The target was a PilZ domain-containing protein from Planctomycetota.

Target sequence: MPLEPERRDFVRVAADIAVRYRFRSVSRKDSDATDKVMTGATTNLSGGGLLLRGPIPEIGIVTQLVTGKATLEVELTLPNDPRPIPAKARCTWVETVEEETLRCHLGLRFTEITPEDKERIFRYVIRVQMPV

Starting minibinder sequence: SEEEEREELERAIKRLKEEVLELMEEALESGDKKVFFKAARLWMRLPAALESSSSDELEEVLEEAYEEFAELEREARRRRRRRRQ

Predicted complex (target, then binder):
């Protein structure tokens, strides 16, 4: 059994990576909530997912996330490469940071990401683990 | 049998998930963000336990989840200020 990709999916690094994201709802409305591109940052990152810190458009989106009726489209920008890494993710964990402003931590697991972009994340994670 | 016990635990978890979702919807309608987010976290824990736990571990998770759910229902009743709106 190969060691490289599967083992590295468990390695998490503290990382403050810029993220642009939007929520996608199964009920597809041209509503501002699902088309709005938001910005936030990671708290940590791995080959399999990330912990996103940022706003949500409304509290009701949380119900859609937990029931699987909404997912996220994300674009990560690693510090050393301006090409964004697009991915789709599902939310596996949610916690509020500030209730008045609806800022949350969202645990995200990648559901669609190209092998090439996943490798870019793996290389970044390893570089942070071994900084020379 | 152990298989029958596992199936009973899985059904109990599915039933609890339905109750937690109902609590989430009620909390949302009443504006109770604290209960809402606690219920959402409970909801998200239950599928993970189902996929990765032995039957003994699942039974413990279910017992803890029922206790947490009961606390949330009690908290929701105390905070049901939305009836006056």
């Amino acid at each position: 059994m190969p060691l490289e990709p599967e083992r590295r999916d468990f390695v998490r690094v503290a990382a403050d990576i810029a993220v642009r994201y939007r929520f996608r709802s199964v009920s597809r409305k041209d509503s501002d909530a699902t088309d709005k591109v938001m910005t936030g940052a990671t708290t940590n990152l791995s080959g399999g997912g990330l912990l996103l810190r940022g706003p949500i458009p409304e509290i009701g989106i949380v119900t859609q996330l937990v029931t699987g009726k909404a997912t996220l489209e994300v674009e990560l920008t690693l510090p050393n490469d301006p090409r964004p890494i697009p991915a789709k993710a599902r939310c596996t964990w949610v916690e509020t940071v500030e209730e008045e402003t609806l800022r949350c931590h969202l645990g995200l697991r990648f559901t669609e990401i190209t092998p090439e972009d996943k490798e870019r994340i793996f290389r970044y994670v390893i570089r942070v683990q071994m900084p020379v | 049998s152990e298989e029958e016990e596992r199936e009973e635990l899985e059904r109990a978890i599915k039933r609890l998930k339905e109750e937690v979702l109902e609590l989430m919807e009620e909390a949302l309608e009443s504006g109770d963000k604290k209960v809402f987010f606690k219920a959402a976290r409970l909801w998200m824990r239950l599928p993970a336990a189902l996929e990765s736990s032995s039957s003994d571990e699942l039974e413990e998770v279910l017992e803890e989840a029922y206790e947490e759910f009961a606390e949330l229902e009690r908290e929701a009743r105390r905070r049901r200020r939305r009836r006056r709106q």

All structures and outcomes here came from computational prediction, not measurement, and real binding may differ.

The first candidate, M44L, was more likely to bind than the starting design, by the model. On the binder's second helix, Met44 had rested against the target's Val66, Cys91, Thr92 and Trp93, where a helix meets a strand. Leu44 kept the same partners, while binder Phe37 added a contact with target Glu95. Leucine is similarly hydrophobic but branched and less flexible, so it may have fitted the site at less cost. This design became the incumbent.

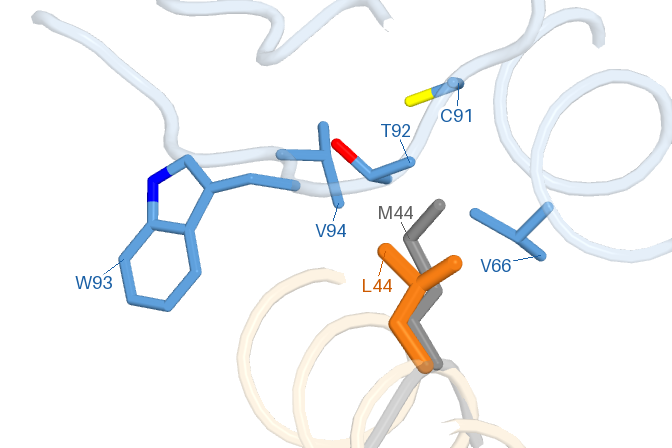
M44L is shown with the old side chain in gray, the new one in orange, and target residues including Val66, Thr92 and Trp93 in blue. Each close-up shows one of several predicted models, with close polar atoms joined by dashes; the text goes by what most predictions agree on, which may be fewer bonds.

R41K underperformed the incumbent in silico. The binder's Arg41 had lain against Trp93 and Val94 on the target strand. Lys41 still touched Trp93 and formed a salt bridge with target Glu95, but let go of Val94. Arginine's broad, flat tip probably covered the strand better, and an exposed salt bridge often earns little because water competes for both charges.

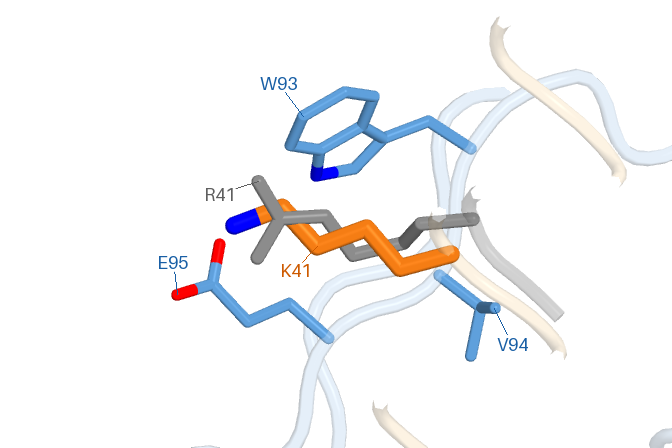
R41K is shown beside target Trp93, Val94 and Glu95.

With M24T/K34R, binding became far less likely, by the model, and no reliable complex was predicted. Met24, on the binder's first helix, had reached target Thr63 and Val66, while Lys34, on the second, had touched target Glu99. Threonine is short and suits helices poorly, making it a more natural suspect than the conservative change to arginine, but the pair could not be separated.

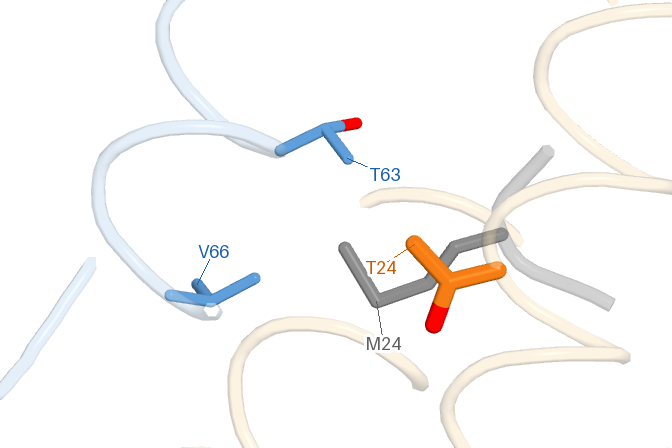
M24T is shown near target Thr63 and Val66.

L21F performed about as well as the incumbent in silico and was not kept. On the binder's first helix, Leu21 had touched target Thr67, and the larger Phe21 also reached Thr63. Elsewhere, binder Phe37 lost target Glu95 and binder Arg41 lost target Val94. There was evidently room for a ring, but its gain may have been offset by those losses.

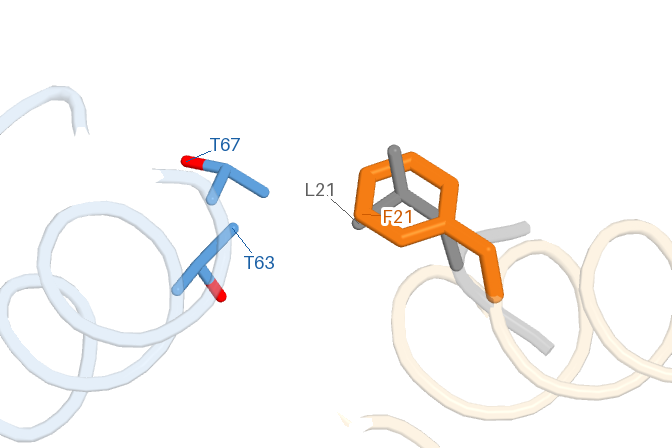
L21F is shown with target Thr63 and Thr67.

The candidate R41P/L44M underperformed by a wide margin in silico, leaving no dependable binding mode. It replaced the binder's arginine against target Trp93 and Val94 and restored the original methionine beside them. Since Met44 had been compatible with a complex at the start, proline was the likelier cause. It lacks the backbone NH that a helix needs and has little of arginine's reach.

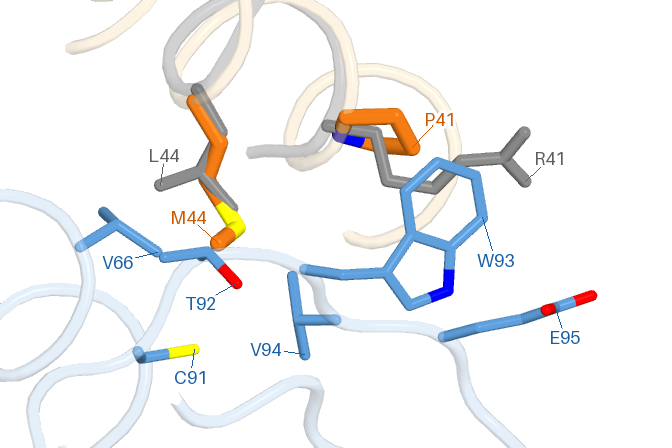
R41P/L44M is laid onto the earlier design's pose, near target Val66, Trp93 and Val94.

A40Y made the binder far less likely to bind, by the model. Ala40, on its second helix, had only grazed target Val62, Val66 and Val94, and with tyrosine there the complex could not be placed with confidence. Light contact can look like room to grow, but this alanine probably sat where the surfaces came too close to admit a ring.

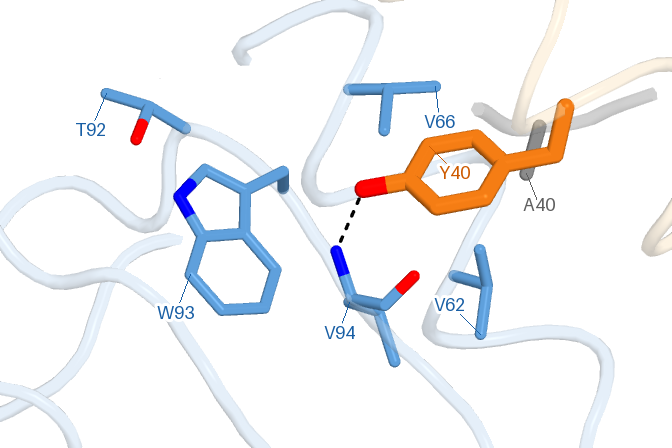
A40Y is shown among target residues including Val62, Val66 and Val94.

Next came M24N, which heavily underperformed in silico and gave no trustworthy complex. Binder Met24 had laid a long nonpolar chain against target Thr63 and Val66. Asparagine, like the threonine tried earlier, is shorter, more polar and less suited to a helix. As a lone mutation, it showed that replacing Met24 could be enough to lose the predicted interface.

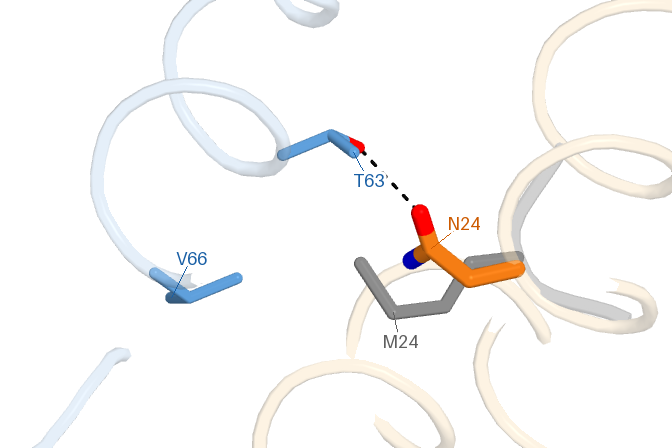
M24N is shown next to target Thr63 and Val66.

W43Y strongly outperformed the incumbent in silico and took its place. On the binder's second helix, both Trp43 and Tyr43 leaned on target Val66 and Thr67, and the only other difference was that binder Phe37 lost target Glu95. The contacts did not explain so large a gain, although the smaller ring may have settled more easily against the target helix.

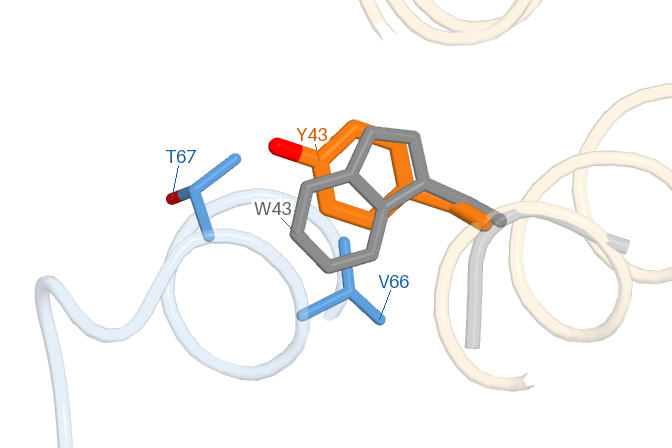
W43Y is shown against target Val66 and Thr67.

L44A left the design less likely to bind, by the model. Binder Leu44 had been spanning target Val66, Thr92 and Trp93, whereas alanine reached only Val66. Binder Leu21 also lost target Thr67, and binder Arg41 gave up its packing and backbone hydrogen bond with target Val94 for a salt bridge with Glu95. Leucine's bulk thus seemed to support contacts beyond its own.

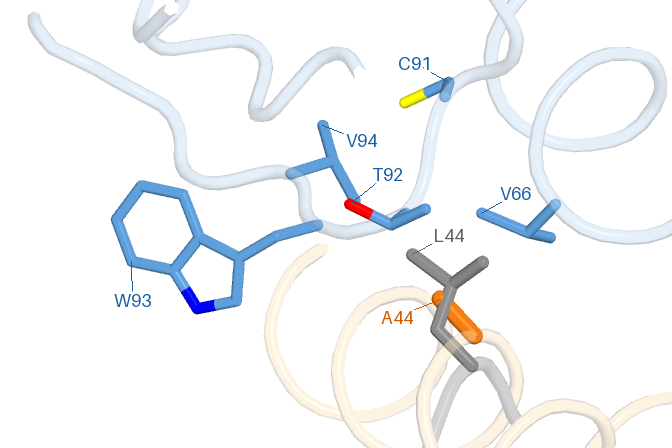
L44A is shown with target residues including Val66, Thr92 and Trp93.

For L21E/L28A, the result was severe underperformance in silico, with no credible docked structure. The two leucines of the binder's first helix had contacted target Thr67 and Ile59, respectively. One became charged and the other was cut short, which plausibly stripped away nonpolar packing against the target helix or within the binder. Neither mutation was tested alone.

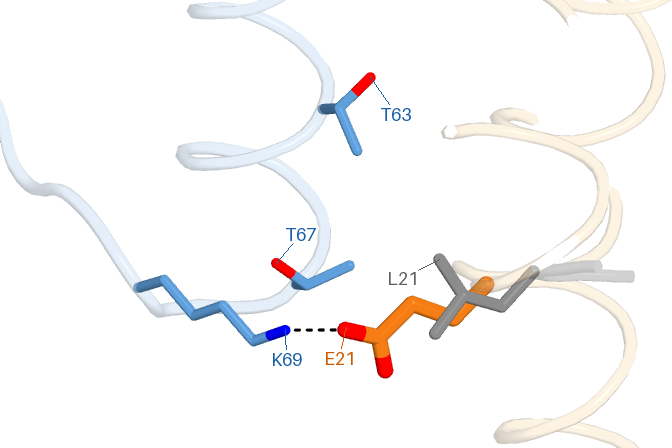
L21E is shown near target Thr63, Thr67 and Lys69.

K33Y/F36Y, both on the binder's second helix, was more likely to bind, by the model, and became the incumbent. Lys33 had touched target Ile59 and hydrogen-bonded to the backbone of Glu99, while Tyr33 packed against Ile59 and the loop residue Thr101. Tyr36 preserved the phenylalanine's contacts with target Ile59 and Val62, and added hydrogen bonds to the backbone of Ile59 and Thr63 and to the Thr63 side chain. Binder Leu28 also met target Gly60. Adding a well-partnered hydroxyl without sacrificing packing was an attractive explanation, though the credit belonged to the pair.

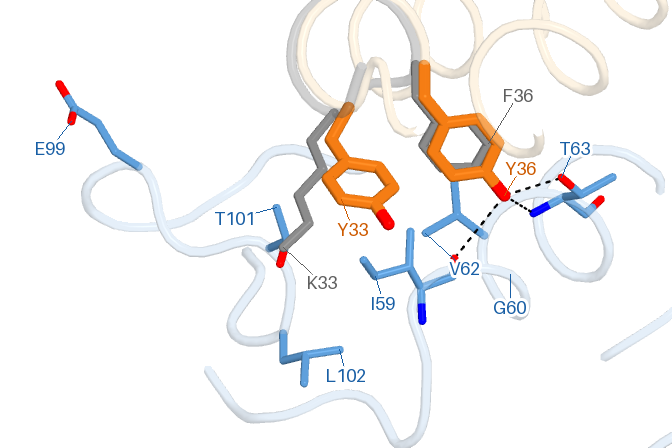
K33Y/F36Y is shown with target residues including Ile59, Val62, Thr63 and Thr101.

Y36F/F37M underperformed in silico. Without its hydroxyl, binder residue 36 kept its packing but lost its hydrogen bonds to the target helix. Binder Phe37 had nestled among target Ile59, Val62, Val94, Thr96 and Cys104. Met37 retained most of these, exchanging Cys104 for Glu95, and binder Leu44 picked up target Val94. The missing hydroxyl, the loss of a rigid ring from this largely nonpolar pocket, or both could have been responsible.

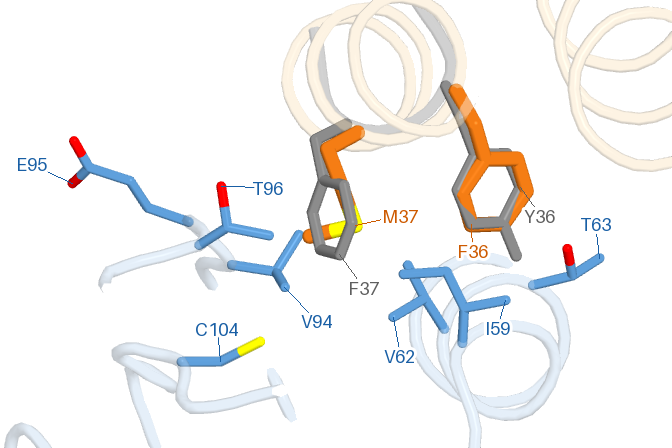
Y36F/F37M is shown with target residues including Ile59, Thr63, Val94 and Cys104.

By the model, A40Y/R41M was much less likely to bind, and its position on the target was uncertain. It again put a ring where the binder's alanine had skimmed target Val62, Val66 and Val94, and it also replaced the arginine lying on target Trp93 and Val94. A40Y alone had been similarly damaging, so little could be learned about methionine except that it offered no rescue.

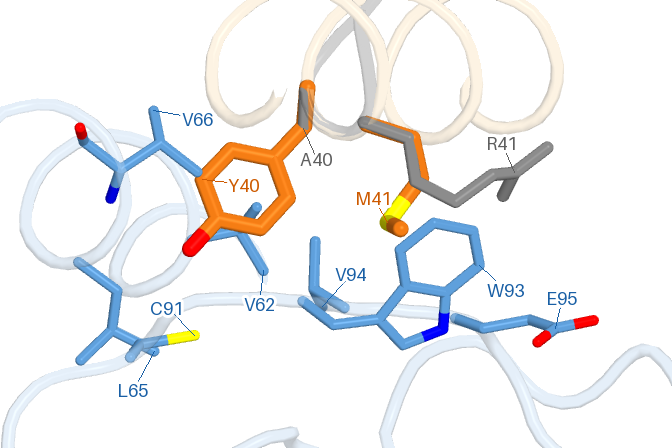
A40Y/R41M is laid onto the earlier design's pose, near target Val62, Val66, Trp93 and Val94.

L44H greatly underperformed the incumbent in silico. The binder's His44 kept the leucine's contacts with target Val66, Thr92 and Trp93, and even hydrogen-bonded to the backbone of Thr92 and Trp93. However, binder Arg41 lost target Val94 and binder Tyr43 lost target Thr67. A flat, polar ring probably fitted poorly where leucine and methionine had served, and its hydrogen bonds may not have repaid the cost of shedding water.

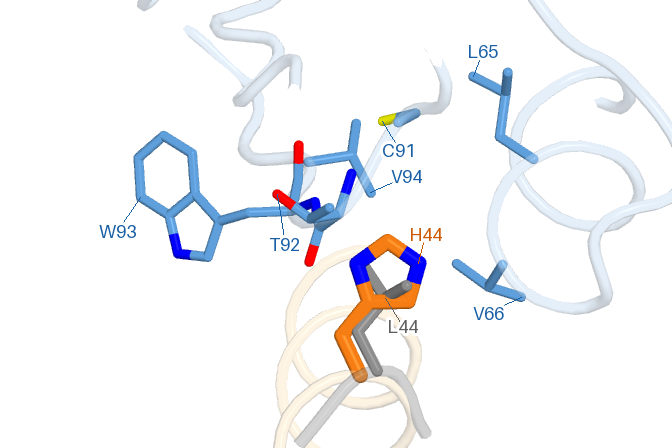
L44H is shown with target residues including Val66, Thr92 and Trp93.

S30D/Y33V was about as likely to bind as the incumbent, by the model, and was not adopted. Residue 30, on the binder's first helix, had no consistent contact with the target as either serine or aspartate. Binder Val33 still touched target Ile59, and met Glu99 in place of Thr101. Contact with Thr101 therefore appeared dispensable.

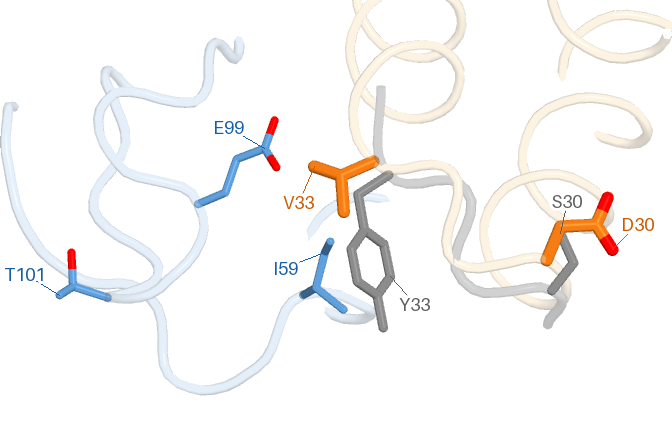
S30D/Y33V is shown near target Ile59, Glu99 and Thr101.

Y33V on its own also matched the incumbent in silico without displacing it. The binder's valine kept target Ile59 and gave up Thr101. This suggested that S30D had been neutral, and that the earlier gain from K33Y/F36Y had not required a ring at position 33. That pointed toward Tyr36, although removing the lysine might also have helped.

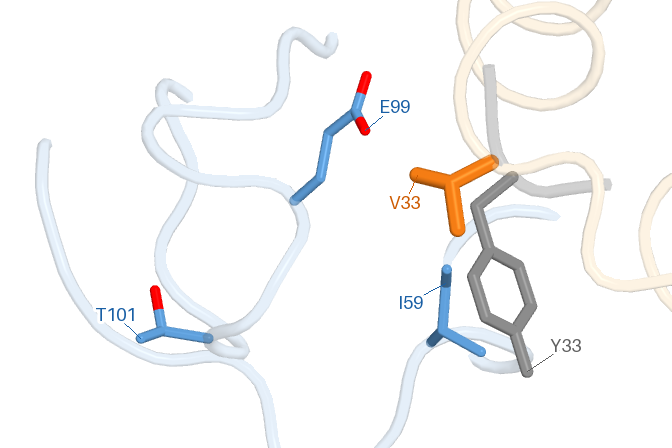
Y33V is shown with target Ile59, Glu99 and Thr101.

Y33W made no clear difference to the modelled likelihood of binding, and the incumbent stayed. Binder Trp33 touched target Ile59 and Thr101, just as the tyrosine had. With valine, tyrosine and tryptophan all comparable, this position seemed to lie at a forgiving edge of the interface.

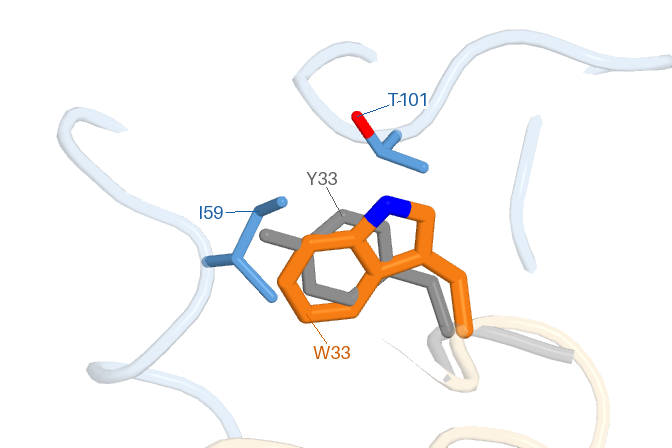
Y33W is shown against target Ile59 and Thr101.

L28F/R41K underperformed in silico. On the binder's first helix, Phe28 kept the leucine's contact with target Gly60 and also reached Ile59. Binder Lys41 again traded target Val94 for a salt bridge with Glu95. Because R41K had already been detrimental alone, it could account for the decline, leaving the effect of Phe28 unresolved.

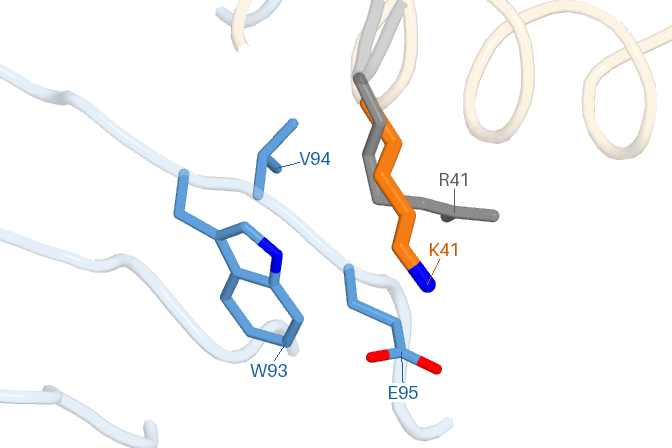
R41K is shown alongside target Trp93, Val94 and Glu95.

The best design overall carried K33Y/F36Y/W43Y/M44L. By the model, it was far more likely to bind than the starting design, and its interface was predicted with confidence.

Final sequence: SEEEEREELERAIKRLKEEVLELMEEALESGDYKVYFKAARLYLRLPAALESSSSDELEEVLEEAYEEFAELEREARRRRRRRRQ

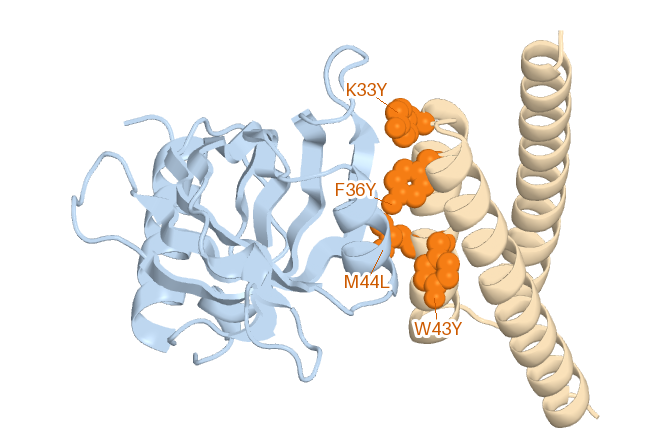
The whole final complex is shown with the target in pale blue, the binder in pale orange, and side chains that differ from the start as orange spheres.

For this target, the predictions favored a binder that covers the helix from Ile59 to Thr67 and the neighboring strand from Thr92 to Thr96 with closely fitted, mostly nonpolar side chains. On the binder's second helix, they favored leucine at 44 to span target Val66, Thr92 and Trp93, tyrosine over tryptophan at 43, arginine at 41 along target Trp93 and Val94, and a small alanine at 40. Tyr36, hydrogen-bonded to the target helix, and Phe37, lodged between helix and strands, were supported as a pair. On the first helix, the long nonpolar Met24 mattered, and hydrophobic residues at 21 and 28 looked the safer choice. Position 33 accepted valine or a large aromatic against target Ile59, and position 30 tolerated aspartate.

The predictions argued against a bulky ring at binder position 40, short polar residues at 24, alanine or histidine at 44, and lysine or, probably, proline at 41. New salt bridges and hydrogen bonds did not compensate when existing packing was lost, so the modelled preference was for polar contacts that leave the nonpolar fit intact.